# Fitting an antibody to a HicB-like antitoxin

A tryptophan on a beta strand is the landmark of this site, with acidic loop residues nearby and a helix bearing both charges alongside. The target is a HicB-like antitoxin from the Terrabacteria group, and the binder is an antibody Fv, numbered sequentially along each chain. Nothing here has been tested at the bench: all structures and effects on binding come from a model.

Target: MKNKYWVVYINEDDSDWVNVTFPDIPGLKSCGVGIDDARKMVKEALEYAISLDFNNCKSIKMSDKSKIIEEYPNGLIEVMEAGV

Starting antibody: VH: QVQLTESGPGLVAPSQSLSITCTVSGFSLTDYAVHWVRQPPGKGLEWLVVISQSDNTAYNSALKSRLSISKDNSKSQVFLKMNSLQTDDTAMYYCARLASPYYWGQGTTLTVSS VL: DIELTQSPATLSVTPGDSVSLSCRASQSVGNNLHWYQQKSHESPRLLIKYISTLESGIPSRFSGSGSGTDFTLSINSVETEDFGMYFCQQSLDPPWTFGGGTKLEIK

Folding the sequences together gives this model.
């Protein structure tokens, strides 16, 4: 069973480092160097979080996109499908 | 089978520059980032730098002014350079793939001494 | 930088004992916490990734737990091959950092 999750990518100033937040999964974070690496690391971190049901992530409901855009105006917002 | 192998000069005088090569096999540098980590004798591990699949980089800010990283995908090689060497740069230097599954090289020793 | 503080610094045990090693982060690392073993003159060996997932080939006597800033590596019934150094590592924020280590030694 796979679920969909908001993922927000935020570049660090003056570096290729990308920080990642999961708006609907409290306390889950990820990162990578450049967007391609960040996407790979997000998939990995999210899959392991799901296997542990980290902060009830298996049963979350996605927030409205407009709320995510408002909270993260400088972030790249994507949907990641993950799960068993 | 995945393998990373470091090679470097072994002994270098202070103020000179280090160049270490990591040769990888069993995976492509276009698919995985490669990290450099060092360990002074009897001490803990210190992360240095990473280069991504797409040549993006991130550096340990304490060392950034002296470090550079590059790679040659066709030769499966990653290159670490460090300038202005000091005796406290003496350490084992590792290259590693720190994404599942994780792999570390066996390391190469650098001694900085007159 | 995110600091990782490990305790105890040294743990002296007899084979067959069960032990727990602590790692505390200076700020939340989410699930980006990993455990390594390092024996003398060897490269680090990943034991556990993402808090509690065993790396392939690691014996089931190793386990990990914790969340946020407070993490534990447990070894159920220590074997003679388990003596060595243990490090935690965070992969959330550069520079990636390692704990100072816990030495597991024979009593």
């Amino acid at each position: 069973m796979k679920n969909k999750y908001w993922v927000v990518y935020i570049n660090e100033d003056d570096s290729d480092w990308v920080n990642v937040t999961f708006p609907d999964i409290p306390g889950l974070k990820s990162c990578g160097v450049g967007i391609d690496d960040a996407r790979k690391m997000v998939k990995e971190a999210l899959e392991y979080a799901i296997s542990l049901d980290f902060n009830n992530c298996k049963s979350i409901k996605m927030s409205d996109k407009s709320k995510i855009i408002e909270e993260y105006p400088n972030g790249l917002i994507e949907v990641m499908e993950a799960g068993v | 089978q995945v393998q990373l192998t470091e090679s470097g000069p072994g002994l270098v005088a202070p103020s000179q520059s280090l160049s270490i090569t990591c040769t990888v096999s069993g995976f492509s540098l276009t698919d995985y980032a490669v990290h450099w980590v060092r360990q002074p004798p009897g001490k803990g591990l210190e992360w240095l730098v990473v280069i991504s699949q797409s040549d993006n980089t991130a550096y340990n800010s304490a060392l950034k002014s002296r470090l550079s990283i590059s790679k040659d995908n066709s030769k499966s090689q990653v290159f670490l350079k460090m300038n202005s060497l000091q005796t406290d740069d003496t350490a084992m230097y590792y290259c590693a793939r720190l994404a599942s599954p994780y792999y570390w090289g066996q390391g190469t020793t650098l001694t900085v001494s007159s | 930088d995110i600091e990782l503080t490990q305790s105890p610094a040294t743990l002296s045990v007899t084979p067959g004992d069960s032990v727990s090693l602590s790692c505390r982060a200076s700020q939340s690392v989410g699930n980006n916490l990993h455990w390594y073993q390092q024996k003398s003159h060897e490269s680090p060996r990943l034991l556990i990734k993402y808090i509690s997932t065993l790396e392939s080939g690691i014996p089931s006597r190793f386990s990990g737990s914790g969340s946020g800033t407070d993490f534990t590596l447990s070894i159920n019934s220590v074997e003679t091959e388990d003596f060595g150094m243990y490090f935690c590592q965070q992969s959330l924020d550069p520079p990636w950092t390692f704990g100072g280590g816990t030495k597991l030694e024979i009593k």

The starting antibody is the current lead until a mutant displaces it, and each mutant is built on and compared with that lead.

## Around the target's Tyr48, Glu44 and Lys29

What does light-chain p.Thr53Arg do in CDR-L2? Predicted affinity stays about level. Arginine keeps threonine's contact with target Tyr48 and adds a hydrogen bond to target Ser51, while light-chain Asn31 loses its bond to the target's Ala45 backbone. The change is set aside.

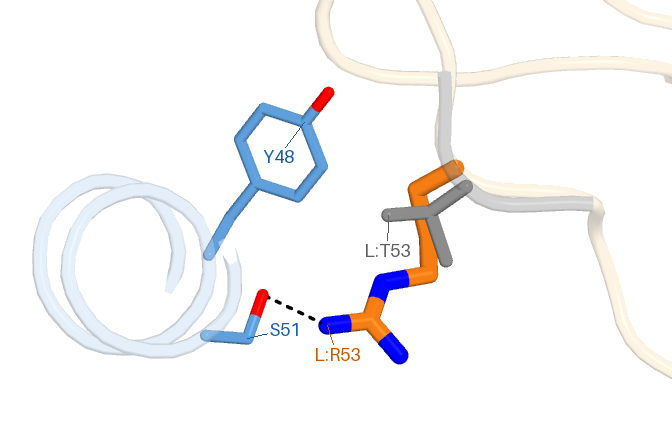
Light-chain p.Thr53Arg beside target Tyr48 and Ser51, with the old side chain gray, the new one orange and target residues blue. In every panel, a dashed line is a polar contact in that particular model; the text counts only contacts that most of the models share.

How does heavy-chain p.Ser100Gly / light-chain p.Asn32Tyr fare? It is expected to reduce affinity sharply. In the lead, CDR-H3's Ser100 hydrogen-bonds to target Glu44, and CDR-L1's Asn32 to the target's Lys29 backbone. Losing the hydroxyl or crowding that backbone with a ring could be responsible, but the mutant cannot be reliably placed on the target.

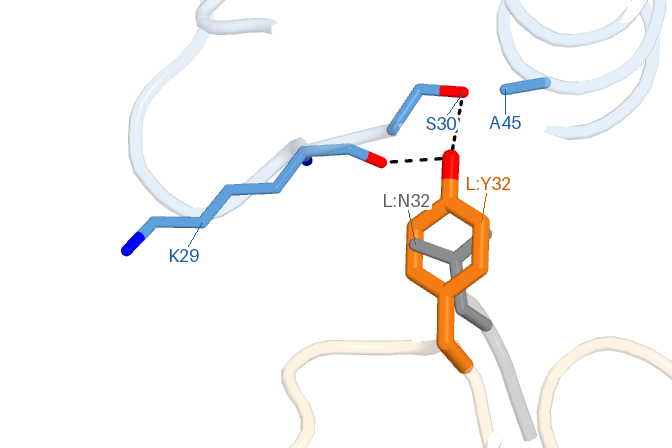
Light-chain p.Asn32Tyr with target Lys29, Ser30 and Ala45.

What happens with light-chain p.Asn31Ser / p.Trp96Gly? Little shift in affinity is predicted, and the lead stays. Serine only grazes the target's Gly27–Lys29 loop, where asparagine rested against Leu28, and glycine gives up CDR-L3 tryptophan's contact with target Trp17. Heavy-chain Ala99 now meets target Met41, which may partly compensate.

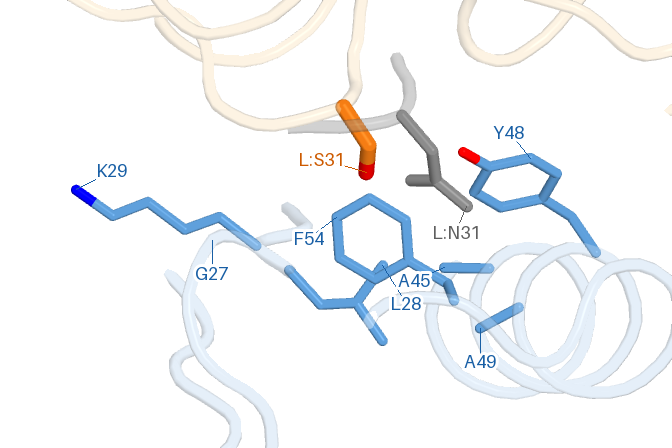
Light-chain p.Asn31Ser near target Gly27, Leu28, Lys29 and Ala45.

## Along the target's helix

Does heavy-chain p.Tyr32Phe / light-chain p.Ser28Thr matter? The pair is predicted to be neutral and is dropped. Without its hydroxyl, the CDR-H1 ring only brushes target Lys40, and the CDR-L1 threonine loses serine's faint contact with target Gly27.

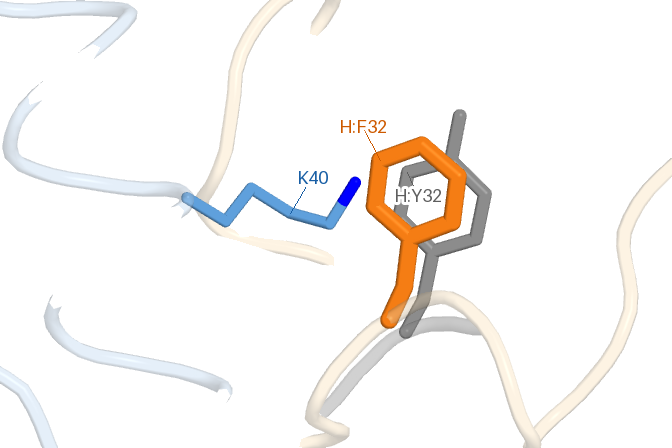
Heavy-chain p.Tyr32Phe next to target Lys40.

And heavy-chain p.Gln53Glu / light-chain p.Ser52Asn? Expected affinity hardly moves, so neither is kept. CDR-H2's glutamine lay against target Asp37; glutamate forms a salt bridge with target Lys40 but brings negative charge close to Asp37, plausibly cancelling the benefit. The CDR-L2 asparagine sits more fully against target Leu52, while some contacts elsewhere lapse.

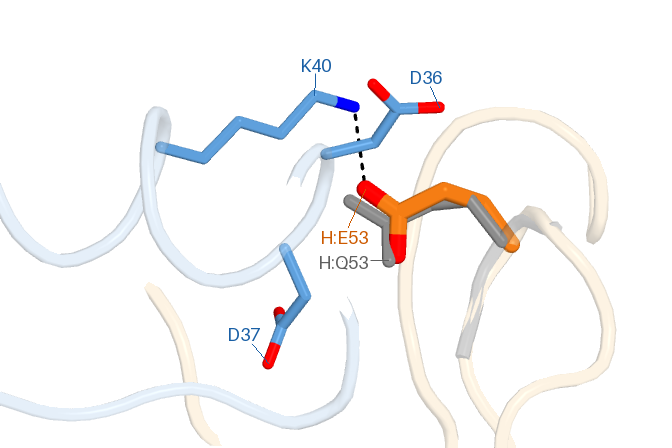
Heavy-chain p.Gln53Glu among target Asp36, Asp37 and Lys40.

What comes of light-chain p.Ser28Gly / p.Tyr50Arg? The result is a large predicted loss. Ser28 hardly reached the target, whereas CDR-L2's Tyr50 hydrogen-bonded to target Glu44 and covered Ala45 and Tyr48. Removing that ring is the likelier cause, although the changes are not separated and the mutant's modelled position is too uncertain to read.

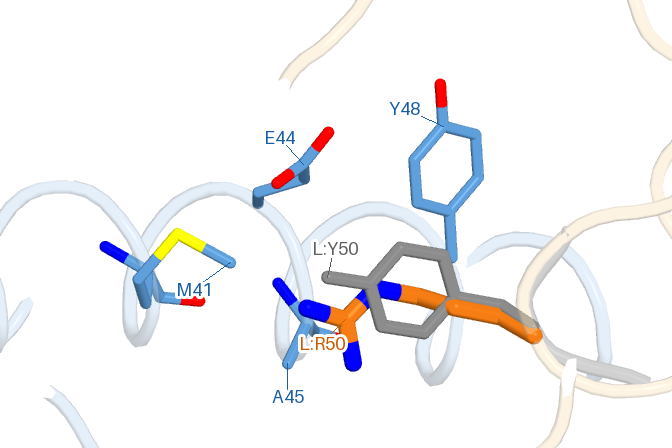
Light-chain p.Tyr50Arg, laid onto the earlier design's pose, with target Met41, Glu44, Ala45 and Tyr48.

## The target's strands and loops

How does light-chain p.Pro94Leu sit in CDR-L3? It is expected to hurt binding. Leucine touches target Trp17 as proline did, but heavy-chain Ala58 loses Trp17, light-chain Leu92 loses target Ser30, and light-chain Asn31 loses its bond to target Ala45. The branched side chain may unsettle its neighbours without adding anything.

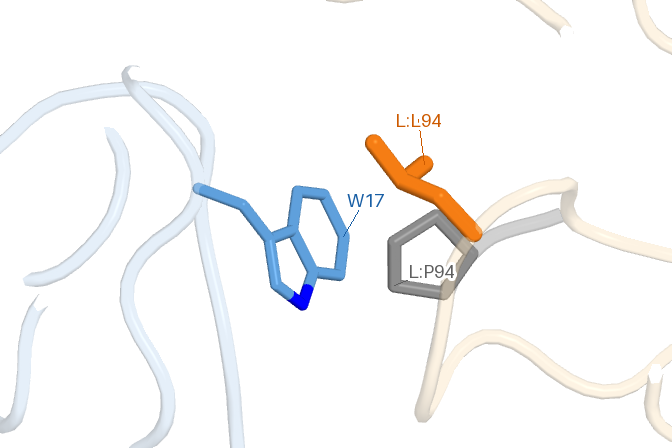
Light-chain p.Pro94Leu against target Trp17.

What about light-chain p.Gly30Ala in CDR-L1? It is expected to enhance affinity greatly, and this mutant becomes the current lead. Glycine only skimmed target Gly27, while alanine rests against target Lys29. The methyl group probably fills a small gap and may steady the loop. Light-chain Asn31 again loses its bond to target Ala45, which therefore seems dispensable.

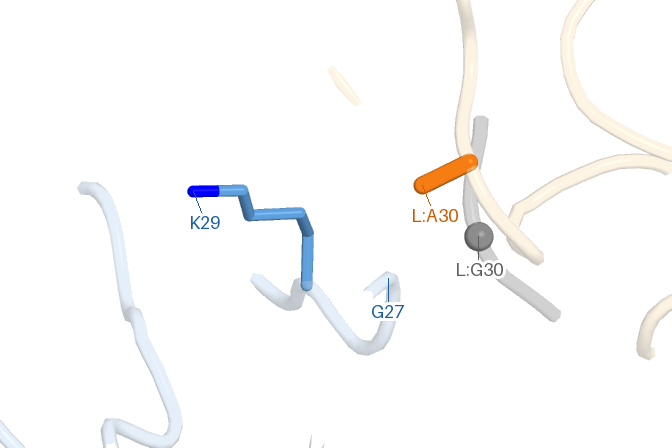
Light-chain p.Gly30Ala beside target Gly27 and Lys29.

Where does heavy-chain p.Ala99Thr / light-chain p.Pro94Arg take the design? It brings a predicted gain, and both changes join the lead. Threonine in CDR-H3 remains, like alanine, barely in reach of the target's helix. Arginine keeps the contact with target Trp17 and adds a salt bridge to target Glu12, which leucine could not offer. Light-chain Asp93 gains a hydrogen bond to Trp17, though it lies near the like-charged Glu12, and light-chain Trp96 reaches target Met41. The salt bridge is an attractive explanation, but neither change is tested alone.

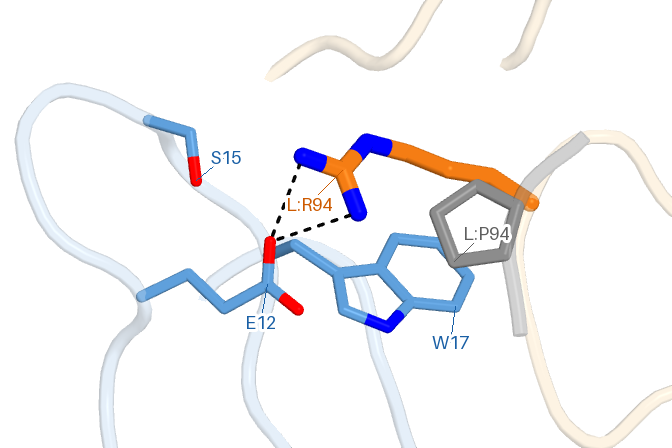
Light-chain p.Pro94Arg with target Glu12, Ser15 and Trp17.

What is the effect of heavy-chain p.Val50Trp in CDR-H2? The model expects it to reduce affinity. Valine touched only target Val33; tryptophan spreads across Trp17, Cys31 to Val33 and Met41, and hydrogen-bonds to Asp37. However, heavy-chain Ser52 loses target Val33 and light-chain Tyr50 loses target Ala45, suggesting that the bulky ring shifts the wider fit.

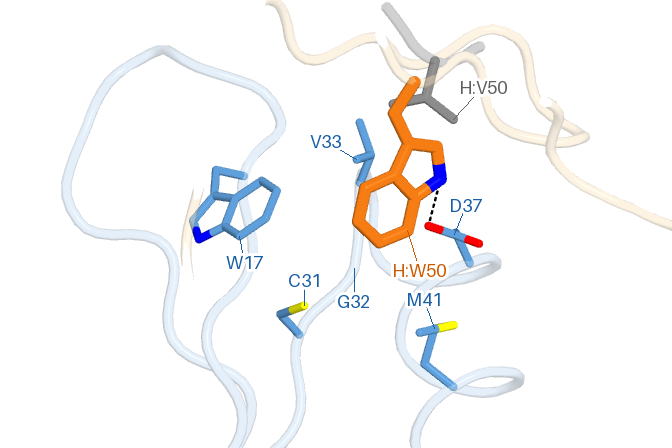
Heavy-chain p.Val50Trp amid target Trp17, Cys31, Val33, Asp37 and Met41.

## The helix and its surroundings

Does heavy-chain p.Tyr102Asn make a difference in CDR-H3? No real change in affinity is predicted, and tyrosine stays. Its light touch on target Glu44 disappears. Light-chain Lys49 gains a salt bridge to Glu44, and heavy-chain Ser100 and light-chain Glu55 reach target Tyr48, without evident net benefit.

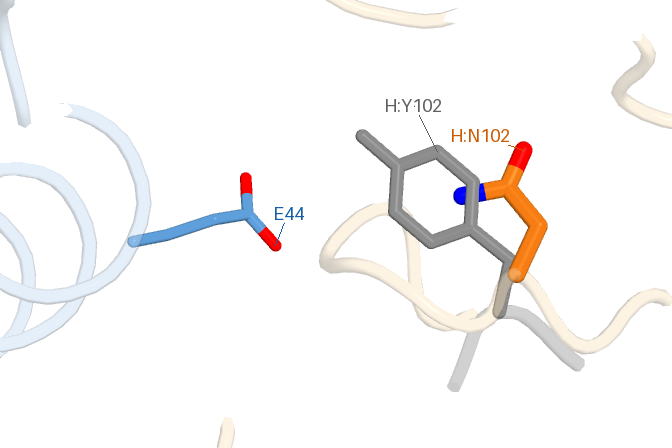
Heavy-chain p.Tyr102Asn near target Glu44.

How is heavy-chain p.Gln53His received? This one is a predicted loss. Histidine keeps glutamine's contacts with target Asp36 and Asp37 and adds Lys40, while heavy-chain Tyr32 loses Lys40 and heavy-chain Ser52 loses target Val33. The neutral glutamate mutant shared those losses, so the contacts do not fully explain the result.

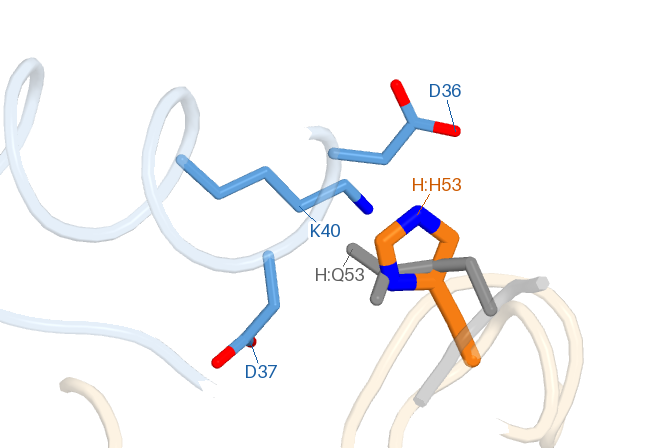
Heavy-chain p.Gln53His facing target Asp36, Asp37 and Lys40.

What does light-chain p.Ser52Leu offer? Modelled affinity is essentially unchanged, as is the lead. Leucine settles against target Leu52, which serine only grazed, while light-chain Asn31 loses target Phe54. As with asparagine here, closer contact at this edge seems to add little.

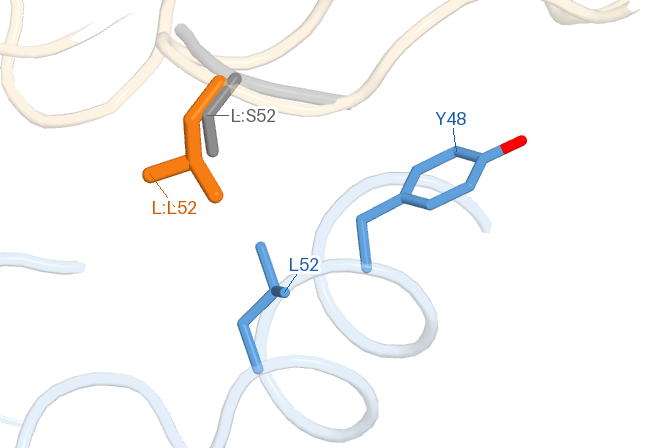
Light-chain p.Ser52Leu by target Tyr48 and Leu52.

And heavy-chain p.Ser54Gly, in CDR-H2? It is expected neither to help nor to hurt, so serine remains. The hydrogen bond to target Asp36 vanishes with nothing in its place. Water may substitute readily for such a bond.

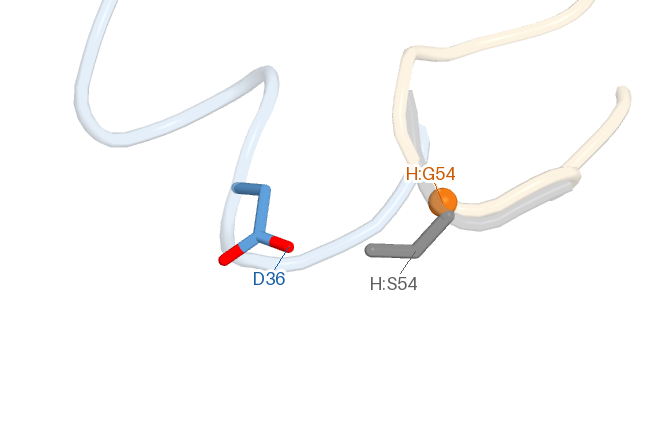
Heavy-chain p.Ser54Gly opposite target Asp36.

What follows from light-chain p.Asn31Gln? It is expected to help binding, and it enters the lead. Glutamine retains asparagine's contacts with target Leu28 and Tyr48, gives up Phe54, and hydrogen-bonds to the Lys29 backbone; light-chain Tyr50 loses target Ala45. The longer side chain may present its amide to that backbone more comfortably.

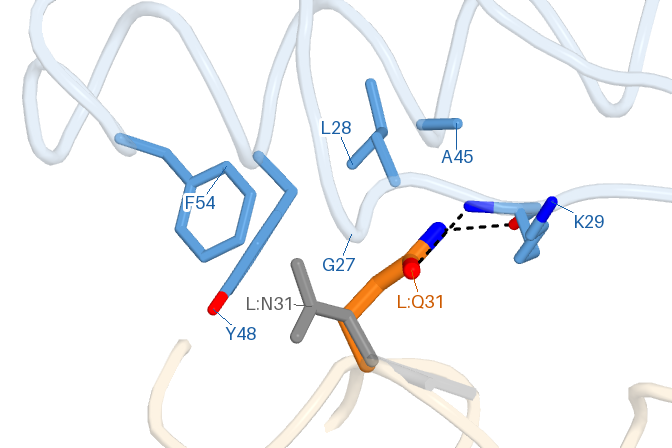
Light-chain p.Asn31Gln with target Leu28, Lys29, Tyr48 and Phe54.

How does heavy-chain p.Ser54His compare? Predicted affinity holds steady, and the change is not adopted. Histidine preserves the hydrogen bond to target Asp36 and also leans against that residue. Together with glycine, it suggests a tolerant position.

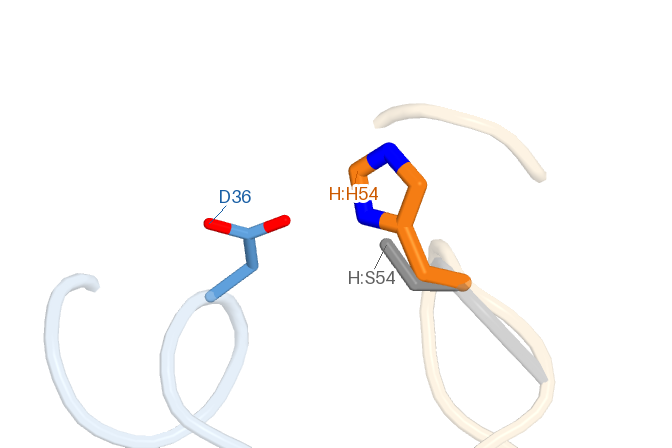
Heavy-chain p.Ser54His beside target Asp36.

What does heavy-chain p.Ser100Asn bring? The prediction is a draw, so the lead stands. The backbone hydrogen bond to target Glu44 persists, being independent of the side chain, and asparagine's added contact with Glu44 appears to count for little.

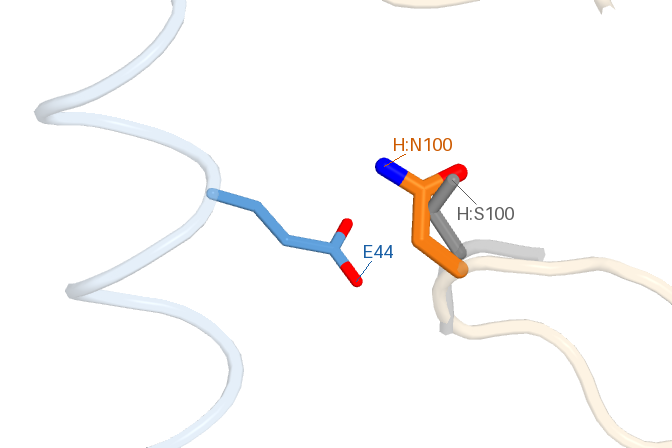
Heavy-chain p.Ser100Asn next to target Glu44.

## What this target wants

The best design combines heavy-chain p.Ala99Thr with light-chain p.Gly30Ala / p.Asn31Gln / p.Pro94Arg. It has a confidently modelled interface and a large predicted affinity gain over the start.

Final antibody: VH: QVQLTESGPGLVAPSQSLSITCTVSGFSLTDYAVHWVRQPPGKGLEWLVVISQSDNTAYNSALKSRLSISKDNSKSQVFLKMNSLQTDDTAMYYCARLTSPYYWGQGTTLTVSS VL: DIELTQSPATLSVTPGDSVSLSCRASQSVAQNLHWYQQKSHESPRLLIKYISTLESGIPSRFSGSGSGTDFTLSINSVETEDFGMYFCQQSLDRPWTFGGGTKLEIK

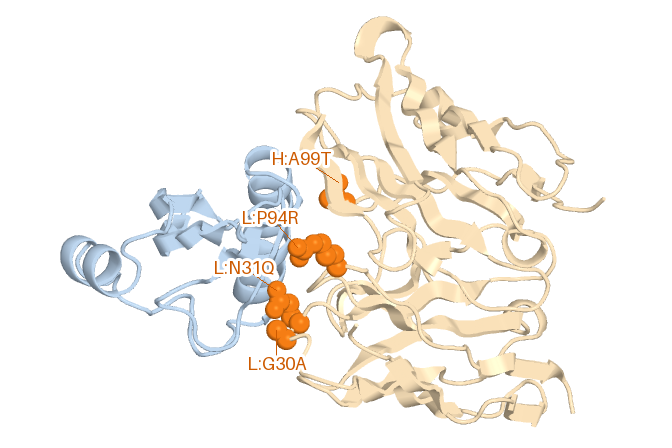
The final complex, with the target pale blue, the binder pale orange and side chains that differ from the start as orange spheres.

At the target's Leu28–Lys29 loop, the predictions favor a small methyl side chain at light-chain 30 and glutamine's long amide at 31, with light-chain Asn32 still bonding to the backbone. Near target Trp17 and Glu12, they favor light-chain Arg94, at least when paired with heavy-chain Thr99.

Along the helix, they favor keeping aromatic light-chain Tyr50 and a small polar residue at heavy-chain 100, both facing target Glu44. The case for Tyr50, Asn32 and that polar side chain rests on paired changes. Over target Val33 and Asp37, compact heavy-chain Val50 and flexible Gln53 serve well.

The predictions argue against tryptophan at heavy-chain 50, histidine at heavy-chain 53 and leucine at light-chain 94. Extra contacts from light-chain 52 and 53 or heavy-chain 54 bring no expected gain, so a contact that fits the existing interface seems to matter more than simply touching more of the target.